# Reading a nanobody interface on a BTB domain

A loop leucine marks this site, a greasy side chain in largely charged surroundings. It belongs to the target, a BTB domain-containing protein from Cucujiformia, and the binder is a nanobody. All the complexes here are models, and every binding outcome is a prediction drawn from them.

Target: MSGCDFPSVVELNIGGVLYTTSLKTLTSHPDSQLHAIFTGREPITQDAKGRYFLDRDGVLFRYVLDFLRDGTVVLPECFRERERLRREAEKYLLPGLVEAISSESRSRGPGSITVGVKNQIKN

Starting nanobody: QVQLVESGGGLVRTGGSLRLSCAASGSDVLIIAAKWYRQAPGLQREWIATIFLDGGVEYASSVEGRFTGSRENEETVYLYLNNLEPEDTAVYYCEVTLLNYPNTYWGQGTQVTVSS

Co-folded model of the target and the binder:
Amino acid sequence: MSGCDFPSVVELNIGGVLYTTSLKTLTSHPDSQLHAIFTGREPITQDAKGRYFLDRDGVLFRYVLDFLRDGTVVLPECFRERERLRREAEKYLLPGLVEAISSESRSRGPGSITVGVKNQIKN
Amino acid sequence: QVQLVESGGGLVRTGGSLRLSCAASGSDVLIIAAKWYRQAPGLQREWIATIFLDGGVEYASSVEGRFTGSRENEETVYLYLNNLEPEDTAVYYCEVTLLNYPNTYWGQGTQVTVSS
Repeated sequence: MSGCDFPSVVELNIGGVLYTTSLKTLTSHPDSQLHAIFTGREPITQDAKGRYFLDRDGVLFRYVLDFLRDGTVVLPECFRERERLRREAEKYLLPGLVEAISSESRSRGPGSITVGVKNQIKN
Repeated sequence: QVQLVESGGGLVRTGGSLRLSCAASGSDVLIIAAKWYRQAPGLQREWIATIFLDGGVEYASSVEGRFTGSRENEETVYLYLNNLEPEDTAVYYCEVTLLNYPNTYWGQGTQVTVSS
């Protein structure tokens, strides 16, 4: 149950889509599934090239990473995969992202829809 | 306020079965995931299963095939312990992630004792 075995820059294989990100980003949300994995509390498989593998949708993972990095996510206009992204957020145990996607169904802007209750940090 | 209660532990002989229950109560509770852990005396807490909102379950290899997780409803999950061995003796804990709450919640645990 130790996180000391992970490098500070982590190579991921998410359903065949490759990502590189920091261990700090992956562990930024203490109650998330990624925190449990990358602090050594739960197991993770590696692919043949040693990348940490998750059998999940790799294309949608970009939005999960955006949320981990920024605390918010911006979805494209006419984003048709909102429910699929919600399921990914649930699997990663990110209720903040789940809520952000739900409140985005009440969107307020042309072009880009601002997601998340924290897009106004000081207000 | 949220309360989380584990129950269903007890004393059982080798080869027996138990059903553990993890129930959250409070305003607008919805379990996104319930994780089961166990801790035997003098050992570190071991993750054994995660039950997700969609009813999917992931298991540790140590219990796969013998333990079965299921979701009863938005507030309650079960862990069925089958073919129990003395090595399964531990306090079993449930940690839940709730949609409308920022933190996870733990119960006080339920004792499972497997006699030979």

Numbering is sequential along each chain, not an antibody scheme. Substitutions are always in the binder, and each mutant is compared with the parent, meaning the best design so far.

## The patch around target L93, P95 and V98

If you make L99N, predicted binding drops sharply. In the parent, L99 in CDR3 rests against target V98; with asparagine there, the model finds no reliable binding position. A polar amide is probably a poor partner for valine's methyl groups.

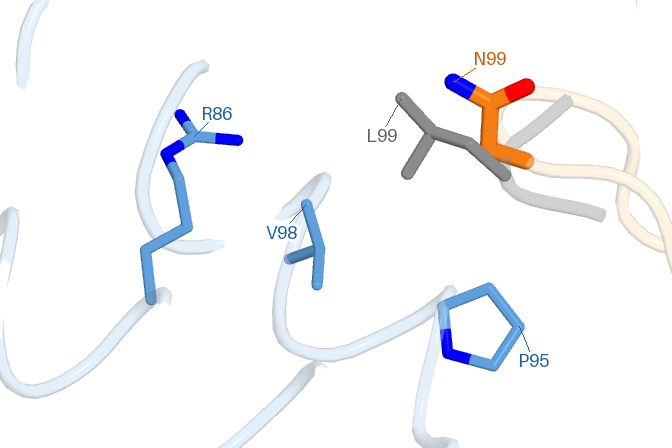
L99N near target R86, P95 and V98, with the old side chain gray, the new one orange and target residues blue. Dashes in these pictures mark polar contacts in a single prediction; some don't hold up in repeat predictions, and the text doesn't count them.

For the A33Y mutant, the modelled interface binds much worse. Binder A33 in CDR1 sits against target L93, and the tyrosine version has no trustworthy docking. The likely problem is a large ring where there is little spare room.

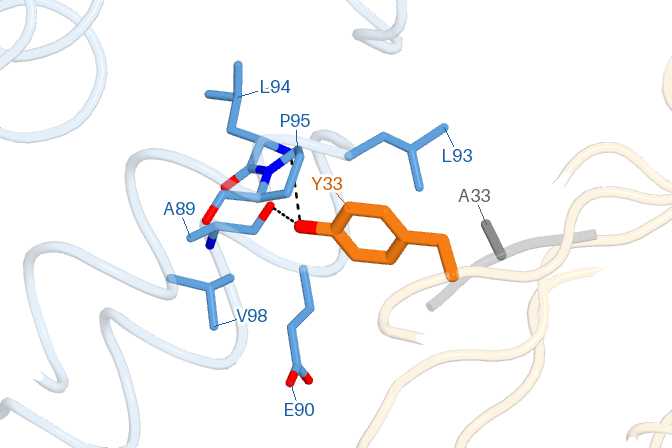
A33Y with target E90, L93, P95 and their neighbors.

It seems that L98F+L99F binds far less strongly than the parent in the prediction. In CDR3, L98 only grazes target P95, while L99 contacts target V98. The mutant's placement is uncertain. Phenylalanine is still hydrophobic, so size or shape may be at fault, though we cannot say at which position.

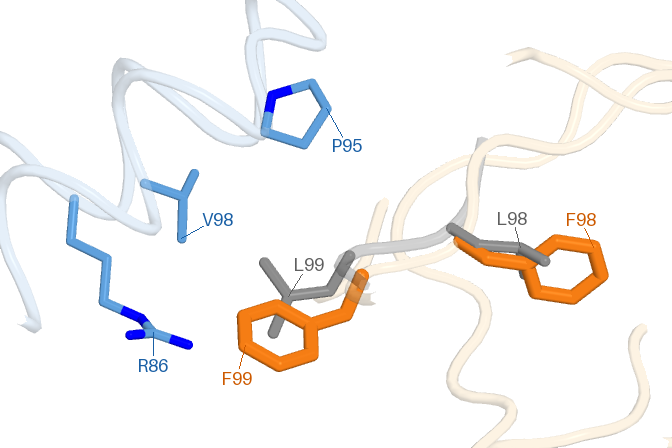
L98F+L99F laid onto the parent's pose, near target R86, P95 and V98.

## CDR3's flank and the CDR1 contacts

T104N in CDR3 is predicted to favor binding. Threonine simply leans on target D31. Asparagine keeps that contact and adds hydrogen bonding through both its own backbone and that of D31, which may help seat the loop. Elsewhere, binder T97 picks up target L93, while binder F52 and L53 lose target L93 and E90, respectively. T104N joins the parent.

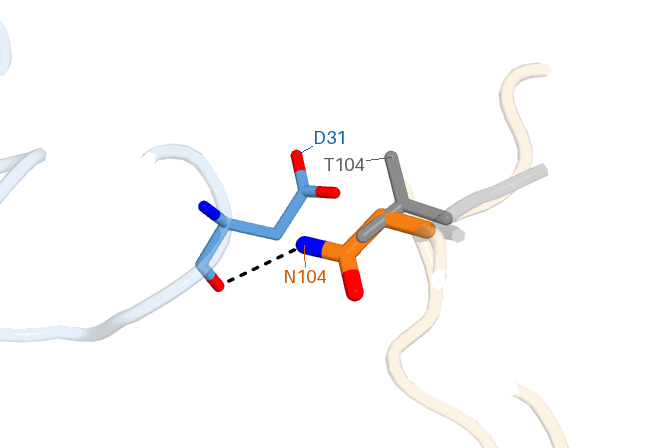
T104N beside target D31.

If you make Y101R, predicted binding stays put. Either side chain at this CDR3 position only brushes target P95, so the new charge has no evident partner. Binder I32 gains contact with target P95, without a clear benefit, and the parent keeps Y101.

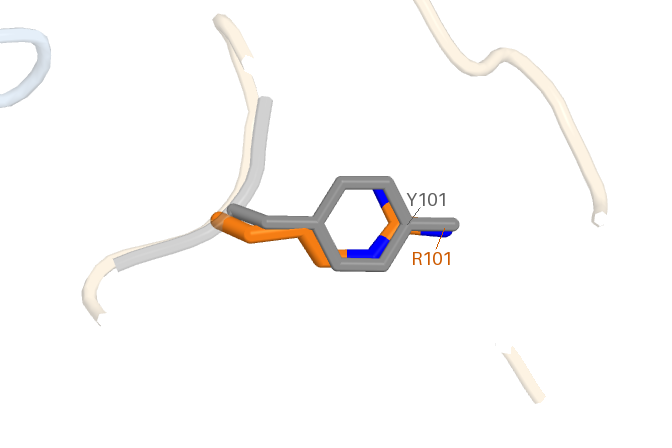
Y101R, with no target residue close enough to draw.

For I32E, the interface is expected to bind much worse. In this parent, CDR1's I32 lies lightly against target E90 and L93, and the mutant has no dependable pose. Even a light contact can restrict the chemistry: a carboxylate between another glutamate and a leucine plausibly suffers both repulsion and loss of water.

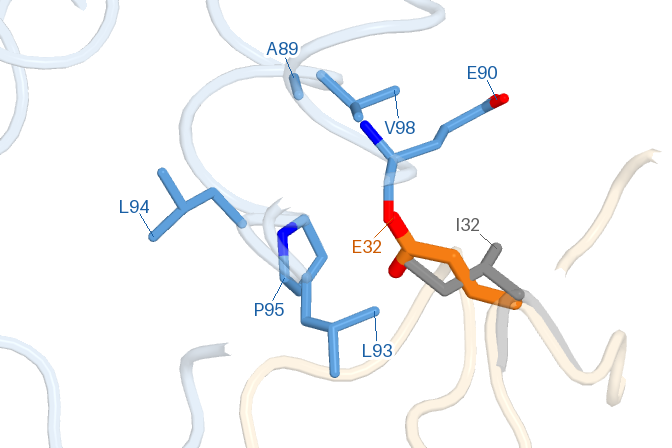
I32E laid onto the parent's pose, near target E90, L93 and P95.

The A33G mutant seems to bind more strongly than the parent in the model. Removing the methyl leaves only a slight touch on target L93, but binder I32 now meets target P95, F52 regains target L93, and L53 regains target E90. Together with A33Y, this suggests that a minimal residue here lets its neighbors settle onto the target. A33G is carried forward.

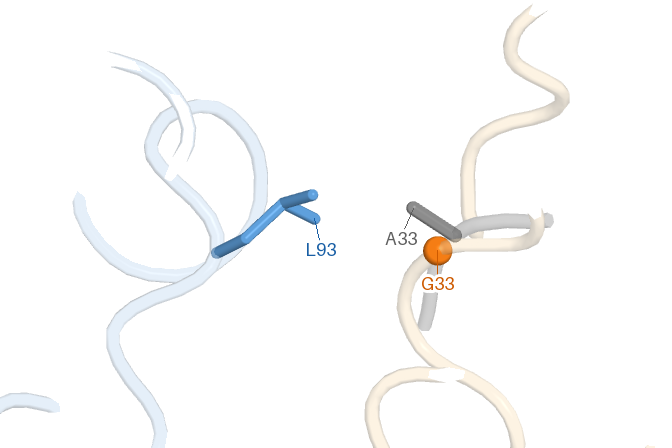
A33G beside target L93.

K35E in CDR1 strongly disfavors predicted binding. The lysine hydrogen-bonds to target Q33 and forms a salt bridge with target E42. With glutamate, the model cannot place the binder reliably, as you might expect when an attractive charge pair becomes a repulsive one.

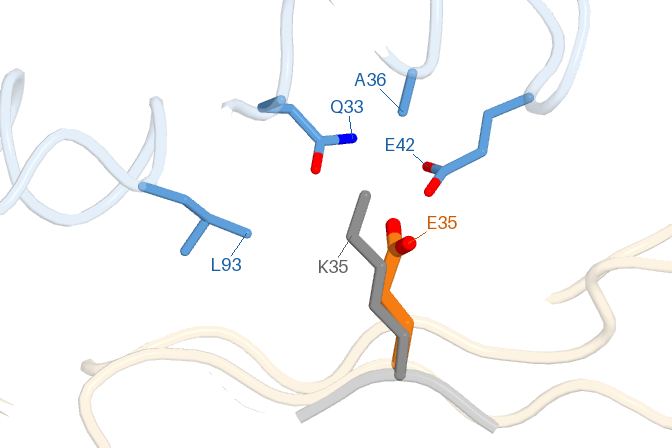
K35E laid onto the parent's pose, near target Q33, A36, E42 and L93.

If you make N104F, computed binding is about unchanged. The hydrogen bonds to target D31 give way to ring packing on target P30 and D31, and binder E95 no longer sits near the like charge of D31. These effects may offset each other, so hydrogen bonding is apparently not the only option here. N104 stays.

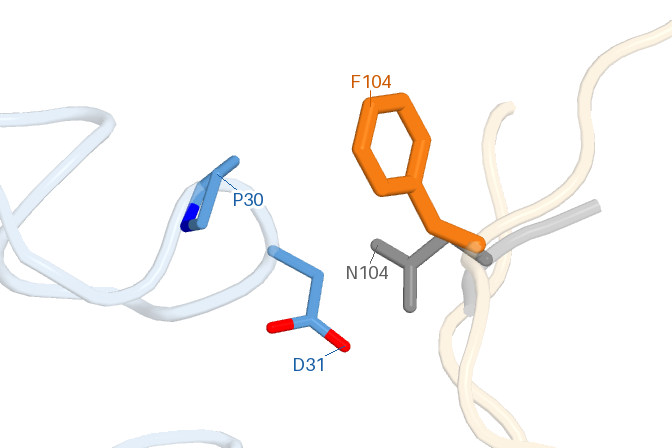
N104F with target P30 and D31.

## CDR2 and the CDR3 tip

For D54Y, the predicted interface binds much worse. D54 in CDR2 makes salt bridges with target R87 and K91, and the tyrosine mutant yields no convincing pose. A neutral ring cannot replace that charge pairing, and its bulk may add to the trouble.

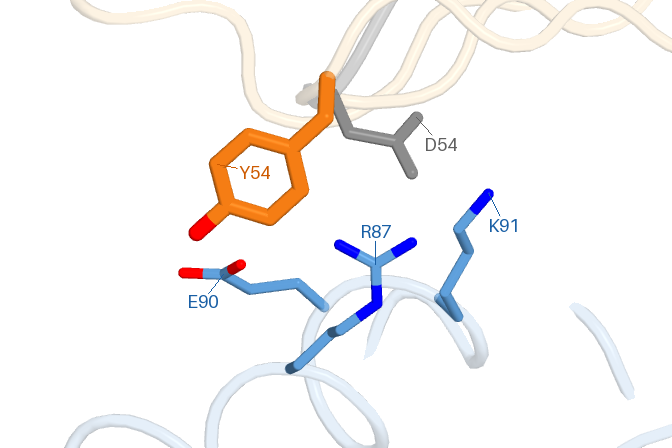
D54Y laid onto the parent's pose, near target R87, E90 and K91.

Y101I appears, in the model, to bind about as strongly as the parent. Isoleucine skims target P95 just as tyrosine and arginine do, which suggests that the target takes little notice of these side chains. The parent is unchanged.

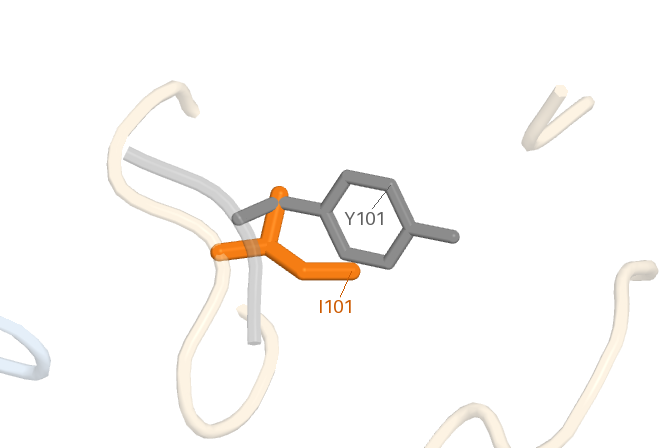
Y101I, with no target residue near enough to show.

E58R in CDR2 favors binding in the prediction. The glutamate hardly reaches target Q33, whereas arginine forms a salt bridge with target E42 and a hydrogen bond to the backbone of target P43. Swapping an acid for a long basic side chain plausibly suits the same acidic spot that binder K35 uses. E58R goes into the parent.

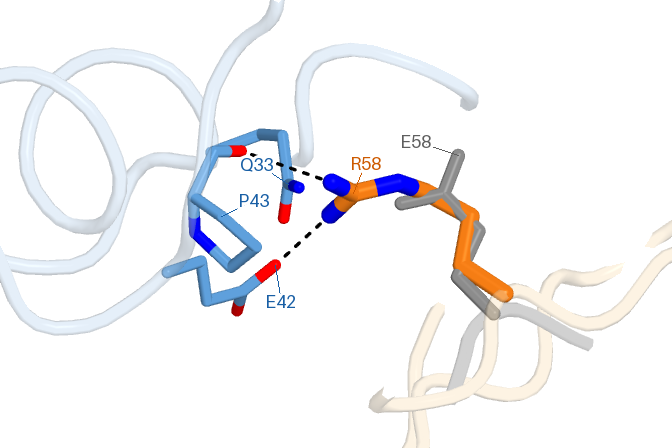
E58R with target Q33, E42 and P43.

If you make L53G+Y101D, predicted binding falls a long way. CDR2's L53 lies against target E90, and glycine makes no lasting contact. Aspartate at 101 still only grazes target P95, and binder E95 is no longer close to target D31. The lost packing or the added charge could matter, but these contacts do not explain so large a drop.

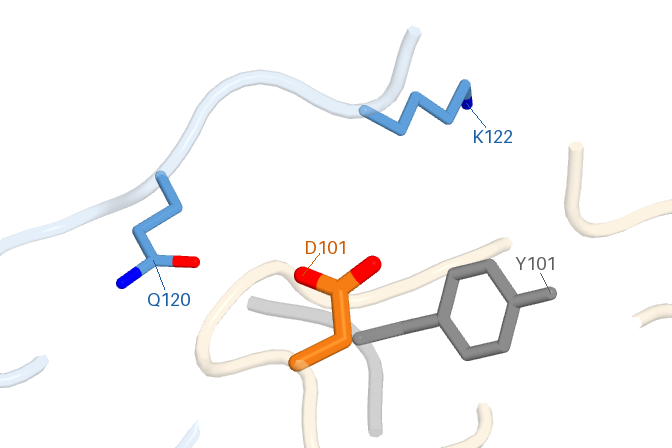
The Y101D substitution of L53G+Y101D, with target Q120 and K122.

For L53G+G56D, the modelled interface binds better. Position 53 again loses target E90, but position 56 in CDR2 goes from no stable contact to a salt bridge with target K91. Binder I32 gains packing on target E90, D54 on target K91, and T97 on target L93, while R58 loses its links to target E42 and P43.

Another acid beside K91 is an appealing explanation, although neither substitution is tested alone. The result does show that G53 can be tolerated, which casts suspicion on Y101D, or its pairing with G53, in the previous mutant. Both L53G and G56D are carried forward.

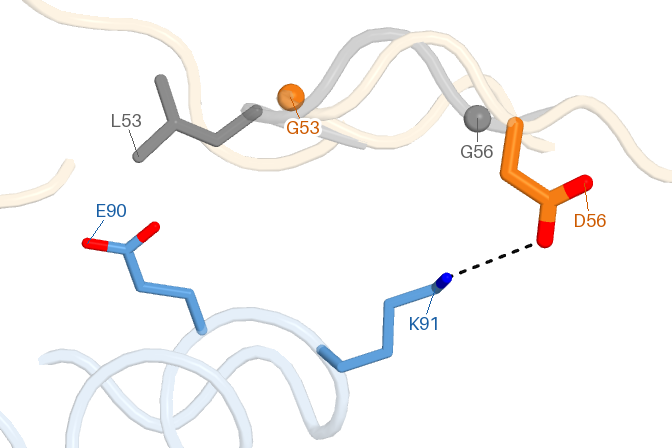
L53G+G56D with target E90 and K91.

## CDR3 from target D31 to V98

N104S seems to match the parent in predicted strength. Serine keeps the packing on target D31 and the hydrogen bond from its own backbone, and it bonds to the side chain of D31 where asparagine bonds to the backbone. Either small polar residue appears to serve, and N104 remains.

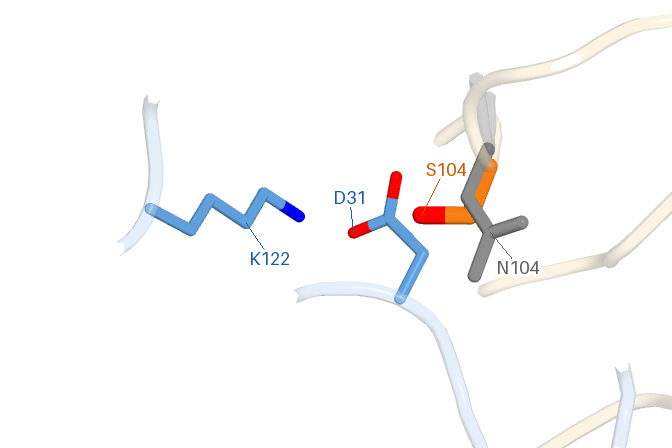
N104S with target D31 and K122.

T97I+L99Y in CDR3 is predicted to disfavor binding heavily. Isoleucine covers target L93 and P95 as threonine does. Tyrosine keeps leucine's contact with target V98 and adds packing and a hydrogen bond to target E90. However, the whole pose shifts: binder D54 loses its packing on target K91 and N104 its bond to the backbone of target D31, though R58 regains the backbone of target P43.

New local contacts evidently need not make a better interface. An oversized ring at 99 would also fit the L98F+L99F result, but neither mutant isolates it.

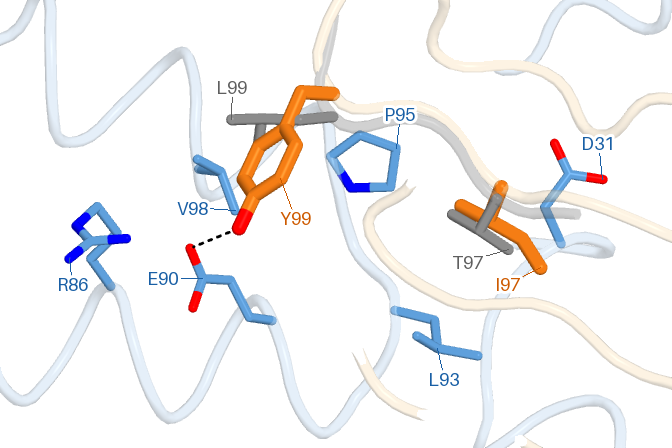
T97I+L99Y with target D31, E90, L93, P95 and V98.

If you make N103T, expected binding holds steady. Both asparagine and threonine make only glancing contact with target D31, so little is gained or lost, and the parent keeps N103.

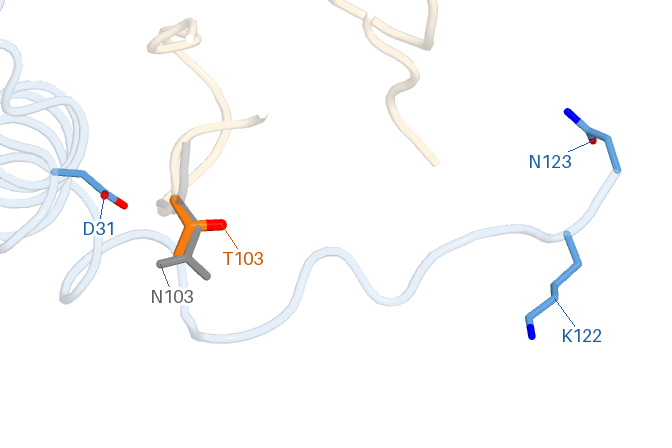
N103T near target D31, K122 and N123.

For N103R, the computed interface binds no differently. Arginine could in principle pair with target D31, but here it too only brushes that residue. An opposite charge nearby is no guarantee of a salt bridge, and this substitution is not kept.

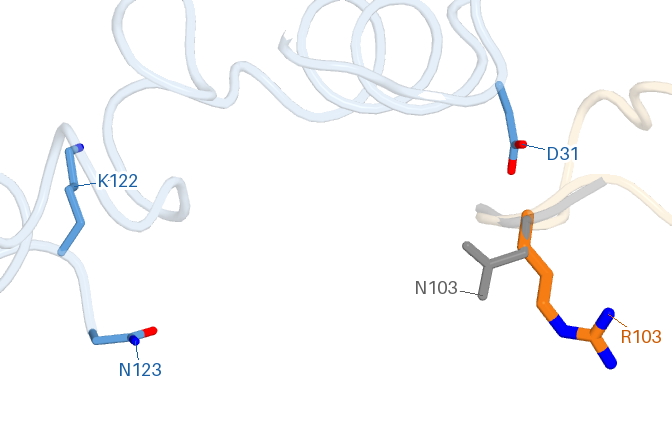
N103R near target D31, K122 and N123.

## The whole interface

The best design overall is A33G+L53G+G56D+E58R+T104N. It is predicted to bind far better than the start, with a confidently modelled interface.

Final nanobody: QVQLVESGGGLVRTGGSLRLSCAASGSDVLIIGAKWYRQAPGLQREWIATIFGDGDVRYASSVEGRFTGSRENEETVYLYLNNLEPEDTAVYYCEVTLLNYPNNYWGQGTQVTVSS

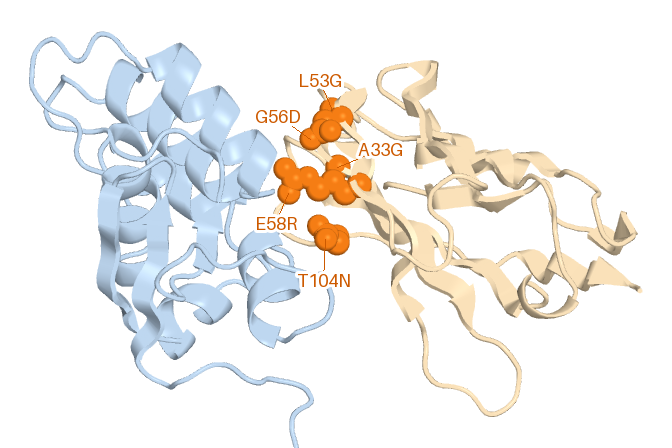
The final complex, with the target pale blue, the binder pale orange and side chains that differ from the start as orange spheres.

## What this target wants

At target L93, P95 and V98, the predictions favor close packing by modest side chains: binder I32, T97 and L99, with glycine at 33 and F52 reaching L93 from CDR2. They disfavor an acid at 32, tyrosine at 33 and asparagine at 99. Both mutants with an aromatic at 99 also fare badly, though each carries a second substitution.

Around that patch, they favor complementary charges. Target K91 takes binder D54 and D56, and target E42 takes binder K35, so avoid losing the acid at 54 or reversing the charge at 35. Arginine is preferred to glutamate at 58, although its contacts do not persist in the final model. In that model, binder W47 and T50 also hydrogen-bond to target E42, while binder Y37 and E95 engage target R41.

At target D31, the predictions favor asparagine at binder position 104 over threonine, with serine and phenylalanine doing about as well as asparagine. Binder positions 101 and 103 offer no predicted gain from the substitutions tried, and aspartate at 101 deserves caution.